Designing a minibinder against a bacterial GAK system XXXCH domain-containing protein

Target sequence: MLESKKRMSQYYSDLKSALEKGKGDPETIFRDFEKASRDFLGETGKVPREVGDDFLKQVARVGAKIKAGDLAGAREEYGALKDRKKSCHNEYKD

Starting binder sequence: SEEEIEELIEVAARAAKNAPPNAFSIVYLIAYLDELEEILENSPGLSPRIKRRIRRIIERLERAIDRLKKELASQ

The predicted pose of the binder on its target:
Amino acid sequence: MLESKKRMSQYYSDLKSALEKGKGDPETIFRDFEKASRDFLGETGKVPREVGDDFLKQVARVGAKIKAGDLAGAREEYGALKDRKKSCHNEYKD
Amino acid sequence: SEEEIEELIEVAARAAKNAPPNAFSIVYLIAYLDELEEILENSPGLSPRIKRRIRRIIERLERAIDRLKKELASQ
């Protein structure tokens, strides 16, 4: 059974929902997500340092758009980070 | 809950299949891997069917992470 504290996967889902569906408070969810991301990177031994640094820069770009009130831009940048569906019409699925 | 675990399995599987070679994807695949490994270690009451699915997805995640690291390094 998963604990009530949120994990990286839960924050990702919550932030996606907040930006795409207007659920919750994007600034609060993002702040918690950024903290969880930093904690994860500090605790894991599996992420190369350069990769972790680049990840945090990408997260910071999303955060800046949220703070500026540019939720559409934040949604676009956040969506593009995860998946390449926007440039591919691949309907093959596993 | 098993519903939450099944949802995580599905999300992790899609990510392993579709993830682009960037830092964001690599970090999240590793996060999914760690979360699934923790579930196996800390949830002794899971059905054997779900445990098999988790182990299968872990293997897929490991292969995807290795592939994406190599692809990113070559860019």
């Amino acid at each position: 059974m998963l604990e009530s504290k949120k994990r990286m996967s839960q924050y990702y889902s919550d932030l996606k929902s907040a930006l795409e569906k207007g659920k919750g408070d994007p600034e609060t969810i993002f702040r918690d997500f950024e903290k969880a991301s930093r904690d994860f990177l500090g605790e894991t031994g599996k992420v190369p340092r350069e990769v972790g640094d680049d990840f945090l820069k990408q997260v910071a770009r999303v955060g800046a758009k949220i703070k500026a009130g540019d939720l559409a831009g934040a949604r676009e940048e956040y969506g593009a980070l995860k998946d390449r569906k926007k440039s591919c019409h691949n309907e093959y699925k596993d | 809950s098993e519903e939450e675990i099944e949802e995580l399995i599905e999300v992790a599987a899609r990510a392993a299949k579709n993830a682009p070679p960037n830092a964001f994807s690599i970090v999240y695949l590793i996060a999914y891997l760690d979360e699934l490994e923790e579930i196996l270690e800390n949830s002794p009451g899971l059905s054997p069917r779900i445990k098999r699915r988790i182990r299968r997805i872990i293997e897929r995640l490991e292969r995807a992470i290795d592939r994406l690291k190599k692809e990113l390094a070559s860019q």

All structures and outcomes described here were computed, and none was measured in an experiment.

The first candidate changed the binder's proline 20 to glutamate and isoleucine 30 to valine. Pro20, in a loop, had rested against the target's Lys82, Asp83 and Arg84, while Ile30, in helix 2, met Phe40, Lys46 and Val47. This variant was predicted to be a stronger binder than the start. Glu20 lay along target residues Asp83, Arg84 and Lys85, Val30 kept the same partners, and the binder's Asn22 gained a hydrogen bond to the Arg84 backbone. An acid may suit that lysine- and arginine-rich stretch, though neither edit was tested alone. Both were carried forward.

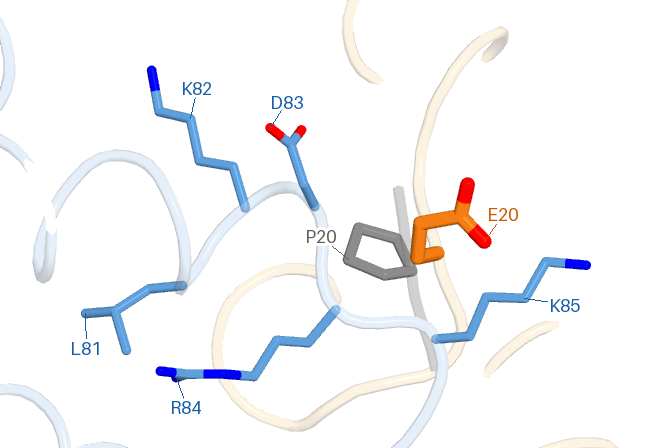
Proline 20 to glutamate beside target Leu81 to Lys85, with the old side chain gray, the new one orange and target residues blue. These views use one predicted model apiece and draw its polar contacts as dashes; the discussion ignores those that don't recur across predictions.

The next candidate changed glutamate 20 to histidine and phenylalanine 24 to methionine. Glu20 had lain beside target Asp83 to Lys85, and Phe24, in helix 2, among the target's Tyr12, Phe55, Tyr78, Leu81 and Lys82. In a word, the prediction was worse than for the best design so far. Met24 reached the same residues, but His20 only grazed the target. A flexible methionine may fill this aromatic pocket less well than a ring, or the loosened loop may have been responsible.

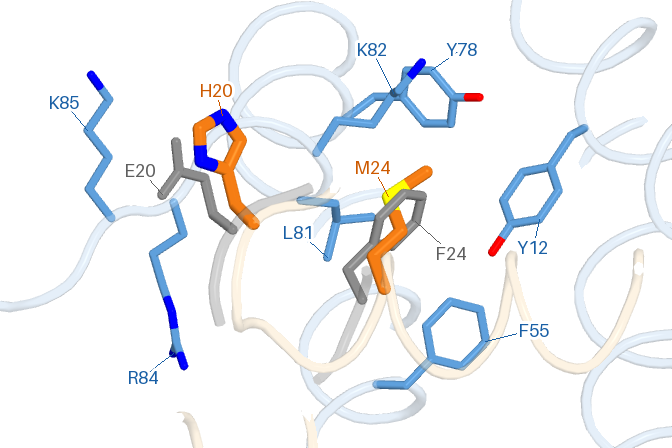
Phenylalanine 24 to methionine and glutamate 20 to histidine, near target Tyr12, Phe55, Tyr78 and Arg84.

Three edits in helix 2 followed: tyrosine 28 to arginine, valine 30 to threonine and glutamate 35 to lysine. On the target, Tyr28 had touched Tyr12 and Lys82, Val30 had met Phe40, Lys46 and Val47, and Glu35 had formed a salt bridge with Arg7 and a hydrogen bond with Ser9. When modelled, the edits appeared to impair binding greatly. Arg28 kept only Tyr12, Thr30 retained its neighbours, and Lys35 traded its polar partners for Leu2. A positive charge near Arg7 and a hydroxyl beside Phe40 were both plausible penalties.

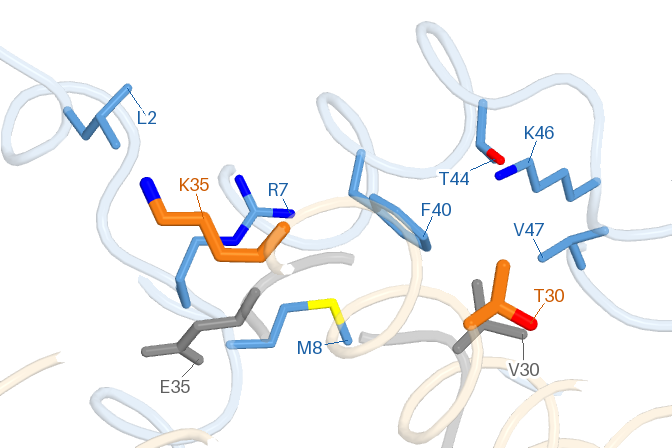
Valine 30 to threonine and glutamate 35 to lysine, near target Leu2, Arg7, Phe40 and Val47.

Another candidate changed asparagine 22 to histidine and serine 25 to glutamate. Asn22, in the loop, had hydrogen-bonded to the target backbone at Leu81 and Arg84, while Ser25 just brushed Lys82. Following these edits, predicted binding was sharply reduced. The binder moved on the target, His22 made neither bond, and Glu25 scarcely reached Arg84. A compact amide probably fitted this stretch of backbone in a way that a ring could not.

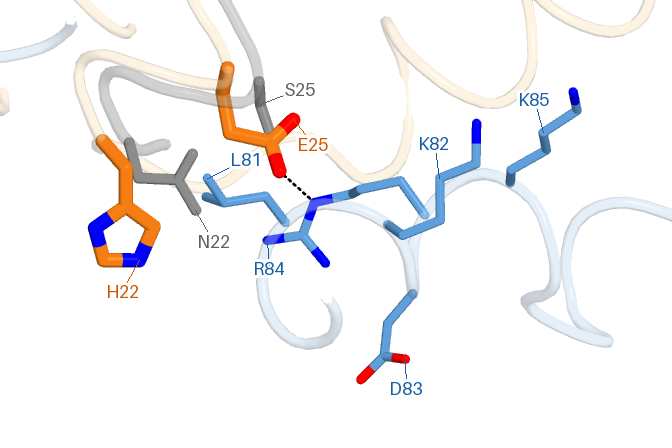
Asparagine 22 to histidine and serine 25 to glutamate, beside target Leu81 to Lys85.

Next came glutamate 20 to tyrosine, asparagine 42 to glutamine and glutamine 75 to arginine. Glu20 had adjoined target Asp83 to Lys85, Asn42 had grazed Met1, and Gln75, at the binder's end, had touched Lys86 and hydrogen-bonded to the Lys85 backbone. This variant was expected to be a weaker binder than the best design so far. Tyr20 kept only Arg84, Gln42 met Leu2, and Arg75 had no lasting partner. Removing an acid and adding a base probably ill suited the positively charged target loop.

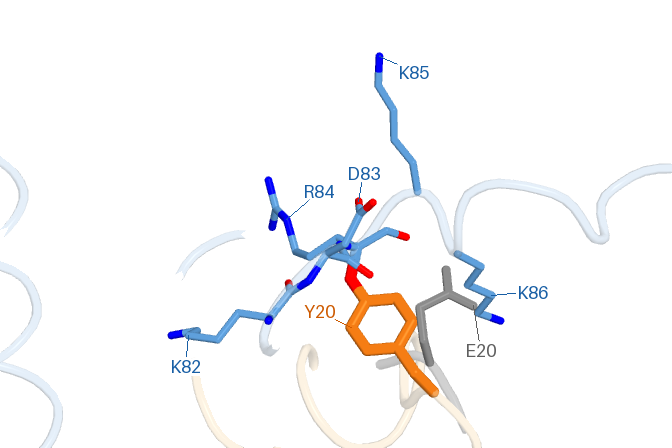
Glutamate 20 to tyrosine, beside target Lys82 to Lys86.

The same region received glutamate 20 to valine, proline 21 to glutamine and glutamine 75 to tryptophan. The old residues had all touched target Lys85, with Glu20 also reaching Asp83 and Arg84, and Gln75 reaching Lys86. Put briefly, the prediction was far worse. Val20 kept only Lys85, Gln21 added a backbone hydrogen bond with Lys86, and Trp75 lay against His89. Further away, the binder's Asp34 lost its hydrogen bond to target Thr44. Losing proline's stiffness or glutamate's charge may have outweighed the new contacts.

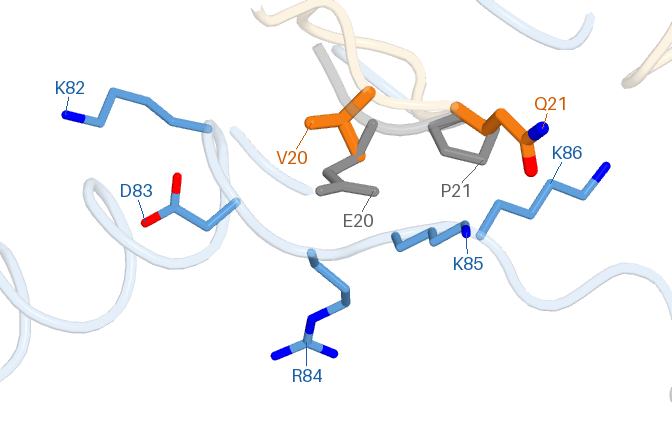
Glutamate 20 to valine and proline 21 to glutamine, beside target Lys82 to Lys86.

The following candidate changed valine 30 to leucine and leucine 33 to phenylalanine. Val30 had sat against the target's Phe40, Lys46 and Val47, and Leu33 had lightly touched Lys46. In the model, the pair appeared to impair binding severely. No reliable placement of the binder emerged, so contacts could not explain the result, although crowding by two larger side chains was possible.

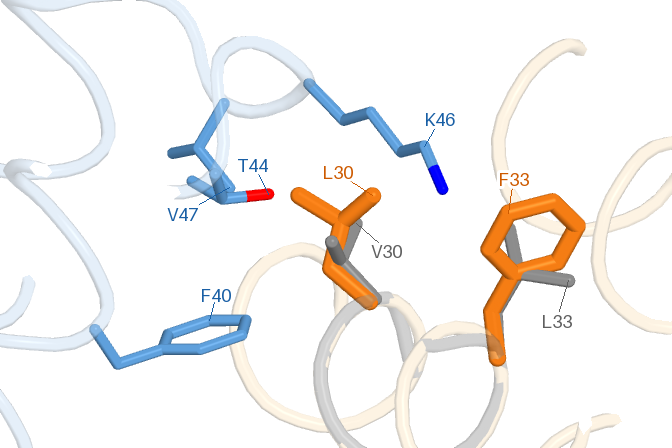
Valine 30 to leucine and leucine 33 to phenylalanine, laid onto the earlier design's pose near target Phe40, Thr44, Lys46 and Val47.

Serine 25 to aspartate was then paired with valine 30 to isoleucine. Ser25 had skimmed target Lys82, and Val30 had met Phe40, Lys46 and Val47. With these edits, computed binding was greatly reduced. The binder shifted, Asp25 found no steady partner, and Ile30 missed Phe40. Isoleucine had reached Phe40 in the starting design, so suspicion also fell on position 25, where both acids had now accompanied a displaced binder.

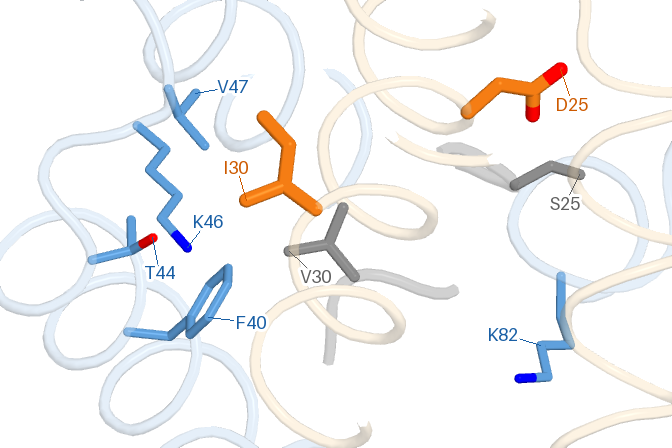
Valine 30 to isoleucine and serine 25 to aspartate, near target Phe40, Lys46, Val47 and Lys82.

Another candidate changed phenylalanine 24 to leucine and glutamate 35 to arginine. Phe24 had occupied the target pocket around Tyr12, Phe55 and Tyr78, and Glu35 had bonded with Arg7 and Ser9. The variant was predicted to be a much weaker binder. The model gave no trustworthy arrangement of the complex. On chemical grounds, leucine might have underfilled the pocket, and arginine might have repelled Arg7.

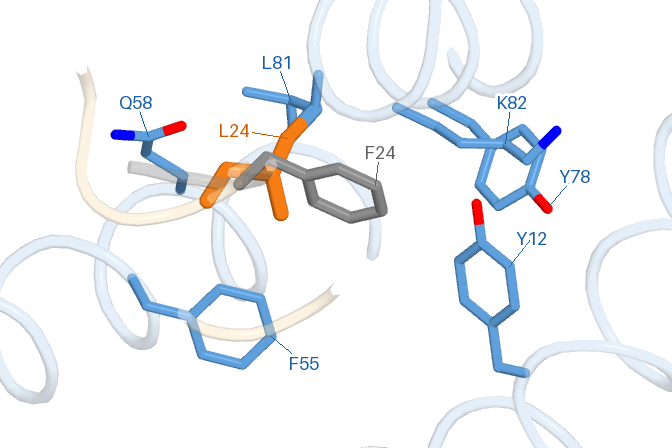
Phenylalanine 24 to leucine, near target Tyr12, Phe55, Tyr78 and Leu81.

The next edits were asparagine 18 to glycine, tyrosine 32 to aspartate and lysine 69 to isoleucine, one in each helix. Asn18 had no regular partner, Tyr32 had leaned on target Ser9, and Lys69 had touched Pro48 and hydrogen-bonded to the Lys46 backbone. The predicted result, in short, was far worse. The binder was repositioned, Gly18 and Asp32 made no stable contact, and Ile69 kept Pro48 without the hydrogen bond. Glycine and aspartate, both poor helix formers, may also have weakened the fold.

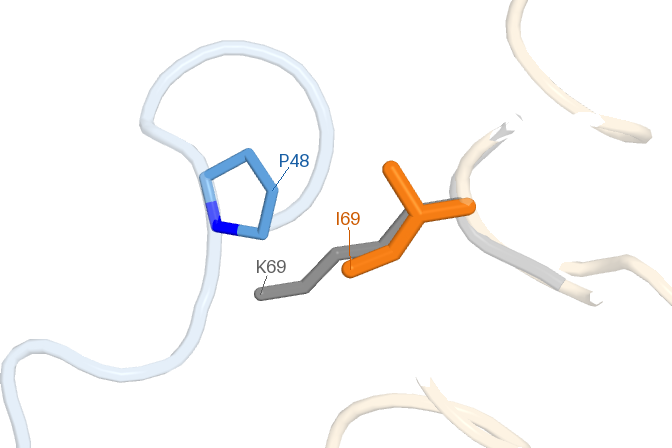
Lysine 69 to isoleucine near target Pro48, with the old binder laid onto the new pose.

A further candidate changed aspartate 34 to glutamate, glutamate 71 to arginine and leucine 72 to tyrosine. Asp34 had touched target Phe40, with a hydrogen bond to Thr44 and a salt bridge to Lys46. In helix 3, Glu71 had no consistent contact and Leu72 only grazed Val51. As modelled, these edits appeared to enhance binding greatly. Glu34 preserved aspartate's interactions, and Arg71 engaged nothing steadily. Tyr72 spread across target Glu50, Val51 and Lys86 and hydrogen-bonded to Asp54. The binder's Asn22 added a bond to the Lys82 backbone, while Glu20 lost Arg84 and Lys85. Tyrosine's ring and hydroxyl plausibly suited this partly greasy, partly charged patch, but no edit was isolated. All three were carried forward.

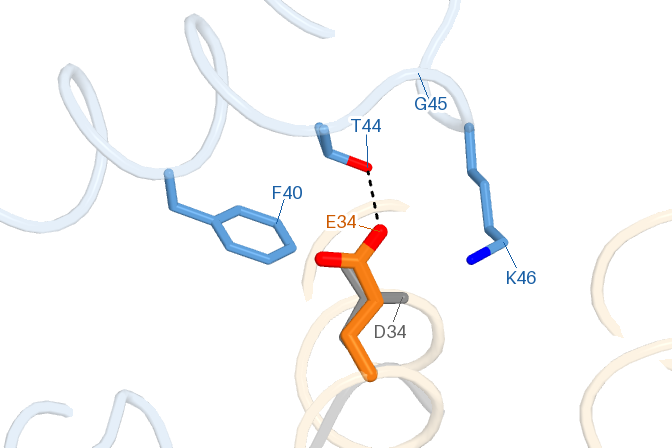
Aspartate 34 to glutamate, near target Phe40, Thr44, Gly45 and Lys46.

The next candidate changed alanine 23 to valine, valine 30 to isoleucine and isoleucine 39 to valine. On the target, Ala23 had nestled against Val51, Asp54 and Phe55, Val30 against Phe40, Lys46 and Val47, and Ile39 against Arg7. After these edits, predicted binding fell far below that of the new best design. Val23 and Ile30 kept their partners, but Val39 lost Arg7, the binder moved, and its Asn22 lost its hydrogen bonds to the target backbone. Extra bulk at close-fitting positions may have levered helix 2 out of place.

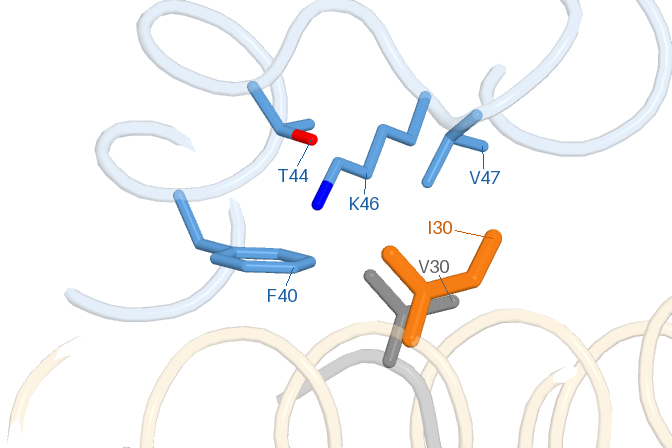
Valine 30 to isoleucine, near target Phe40, Thr44, Lys46 and Val47.

Then came asparagine 22 to leucine, alanine 31 to valine and leucine 33 to phenylalanine. Asn22 had bonded to the target backbone at Leu81, Lys82 and Arg84, Ala31 had faced Met8 and Phe40, and Leu33 had touched Lys46. This variant was computed to bind far more weakly than the best design so far. Val31 and Phe33 retained those neighbours in an altered pose, while Leu22 lost steady contact. A leucine side chain cannot donate hydrogen bonds, so, as with histidine, losing the amide was a likely cost.

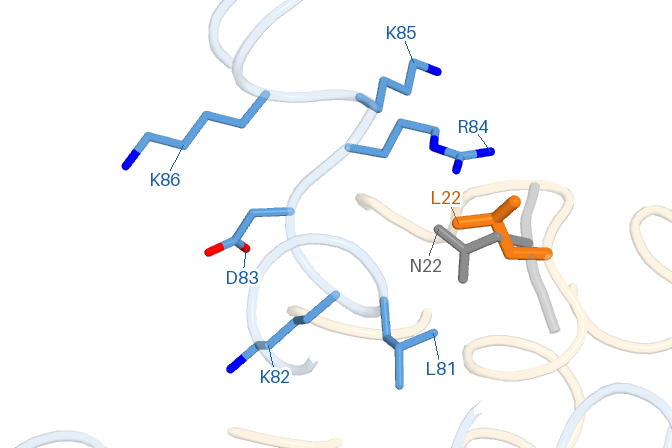
Asparagine 22 to leucine, beside target Leu81 to Lys86.

Another candidate changed tyrosine 28 to tryptophan, glutamate 34 to isoleucine and glutamate 35 to leucine. Tyr28 had touched target Tyr12, Glu34 had bonded with Thr44 and Lys46, and Glu35 had touched Arg7 and bonded with Ser9. The prediction could be summed up as much worse. Trp28 added Met8 and Ser9, Ile34 met Met1, Phe40 and Lys46, and Leu35 merely brushed Leu2 and Lys5. The binder slid, and its Asn22 came unfastened. Added nonpolar surface apparently could not replace the acids' polar bonds.

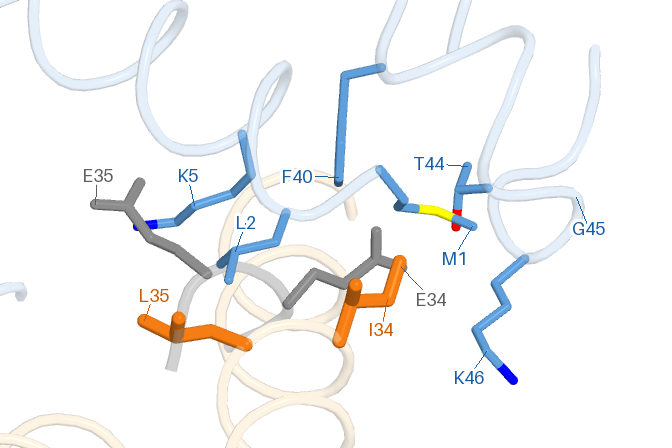
Glutamate 34 to isoleucine and glutamate 35 to leucine, near target Leu2, Lys5, Phe40, Thr44 and Lys46.

The following edits were proline 21 to glutamate, glutamate 34 to aspartate and glutamate 37 to tryptophan. Pro21 had grazed target Lys85 and Lys86, both glutamates had formed salt bridges with Lys46, and Glu34 had also met Phe40 and Thr44. Modelling suggested that this combination impaired binding. Glu21 just brushed Lys85, Asp34 kept its polar bonds but lost Phe40, and Trp37 had no lasting partner. Aspartate had reached Phe40 in an earlier design, so the lost salt bridge at position 37 or a looser loop could equally have mattered.

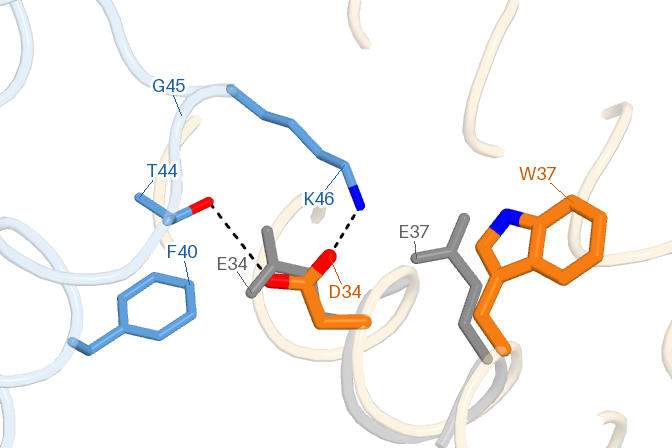
Glutamate 34 to aspartate and glutamate 37 to tryptophan, near target Phe40, Thr44 and Lys46.

Next, phenylalanine 24 to proline was combined with glutamate 37 to glycine and tyrosine 72 to tryptophan. Phe24 had filled the target's aromatic pocket, Glu37 had paired with Lys46, and Tyr72 had covered Glu50, Val51 and Lys86 while bonding to Asp54. Following these edits, expected binding was heavily reduced. In a displaced complex, Pro24 lost Tyr12, Tyr78 and Lys82, Gly37 lost the salt bridge, and Trp72 touched Val51 and Asp54 without a hydrogen bond. Each loss probably contributed, and proline and glycine may have disturbed helix 2.

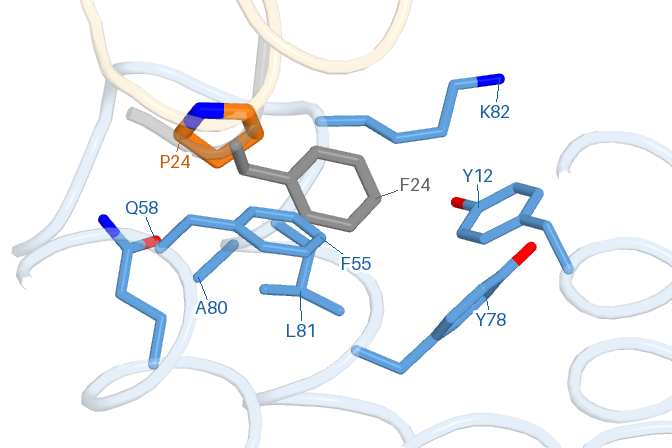
Phenylalanine 24 to proline, near target Tyr12, Phe55, Gln58, Tyr78 and Leu81.

Valine 27 to phenylalanine came with glutamine 75 to glutamate. Val27, in helix 2, had lain among the target's Phe40, Leu41, Val47 and Phe55, and Gln75 against Lys85 and Lys86. The variant was predicted to be a far weaker binder. Phe27 reached Met8 and Ser37 but lost Val47, and Glu75 made a backbone hydrogen bond to Asn90 instead of Lys86. The binder's Phe24 also lost target Tyr78, suggesting that the larger ring disturbed neighbouring contacts even as it made new ones.

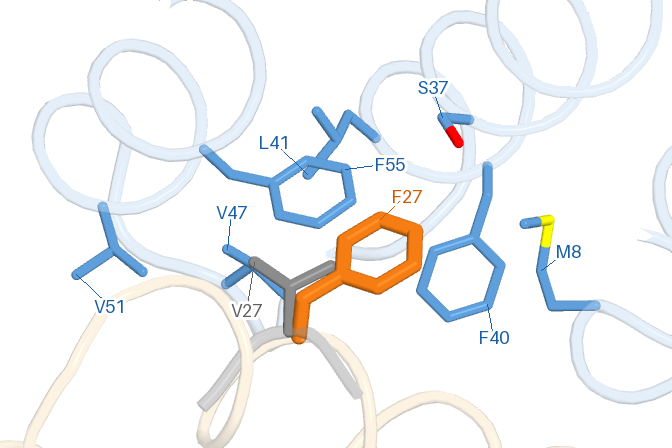
Valine 27 to phenylalanine, near target Met8, Ser37, Phe40, Leu41, Val47 and Phe55.

Another candidate changed phenylalanine 24 to leucine, glutamate 34 to alanine and glutamine 75 to asparagine. Phe24 had sat in the target's aromatic pocket, Glu34 had engaged Phe40, Thr44 and Lys46, and Gln75 had met Lys85 and Lys86. In brief, the computed outcome was far worse. The binder settled differently, with Leu24 keeping only Phe55 and Leu81, Ala34 touching only Met1, and Asn75 lacking a stable partner. The smaller side chains probably could not span the same gaps.

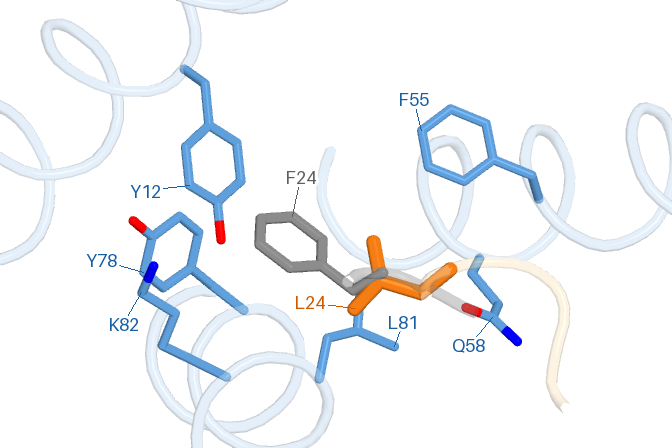
Phenylalanine 24 to leucine, near target Tyr12, Phe55, Tyr78, Leu81 and Lys82.

The best design overall therefore carried proline 20 to glutamate, isoleucine 30 to valine, aspartate 34 to glutamate, glutamate 71 to arginine and leucine 72 to tyrosine. Its interface was modelled with confidence, and it was predicted to bind far better than the start.

Final binder sequence: SEEEIEELIEVAARAAKNAEPNAFSIVYLVAYLEELEEILENSPGLSPRIKRRIRRIIERLERAIDRLKKRYASQ

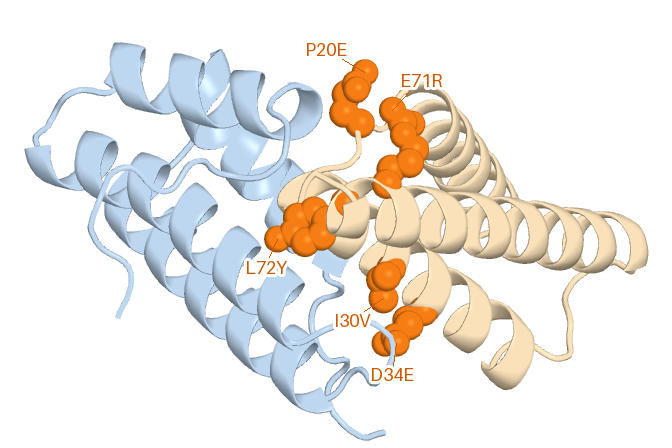
The final complex, with the target pale blue, the binder pale orange and the side chains that differ from the start as orange spheres.

For this target, the predictions favored a closely fitted nonpolar face on the binder's helix 2. Phe24 supplied an aromatic ring for the pocket lined by target Tyr12, Phe55, Tyr78 and Leu81, with the binder's Tyr28 alongside. The small Ala23, Val27, Val30 and Ala31 fitted the target surface formed by Met8, Phe40, Val47, Val51 and Phe55.

Around that face, they favored specific polar partners: the amide of Asn22 for the target backbone at Leu81, Lys82 and Arg84, acids at binder positions 34 and 37 for Lys46, and Glu35 for Arg7 and Ser9. Near the binder's end, Lys69 bonded to the target's Lys46 backbone, Tyr72 covered Val51 and bonded to Asp54, and Gln75 met Lys85 and Lys86.

The predictions disfavored candidates that enlarged the small nonpolar residues, replaced Phe24 or Asn22, put an acid at position 25, or removed the acids at positions 34, 35 and 37. Because edits always came in groups, these preferences remained inferences about individual positions.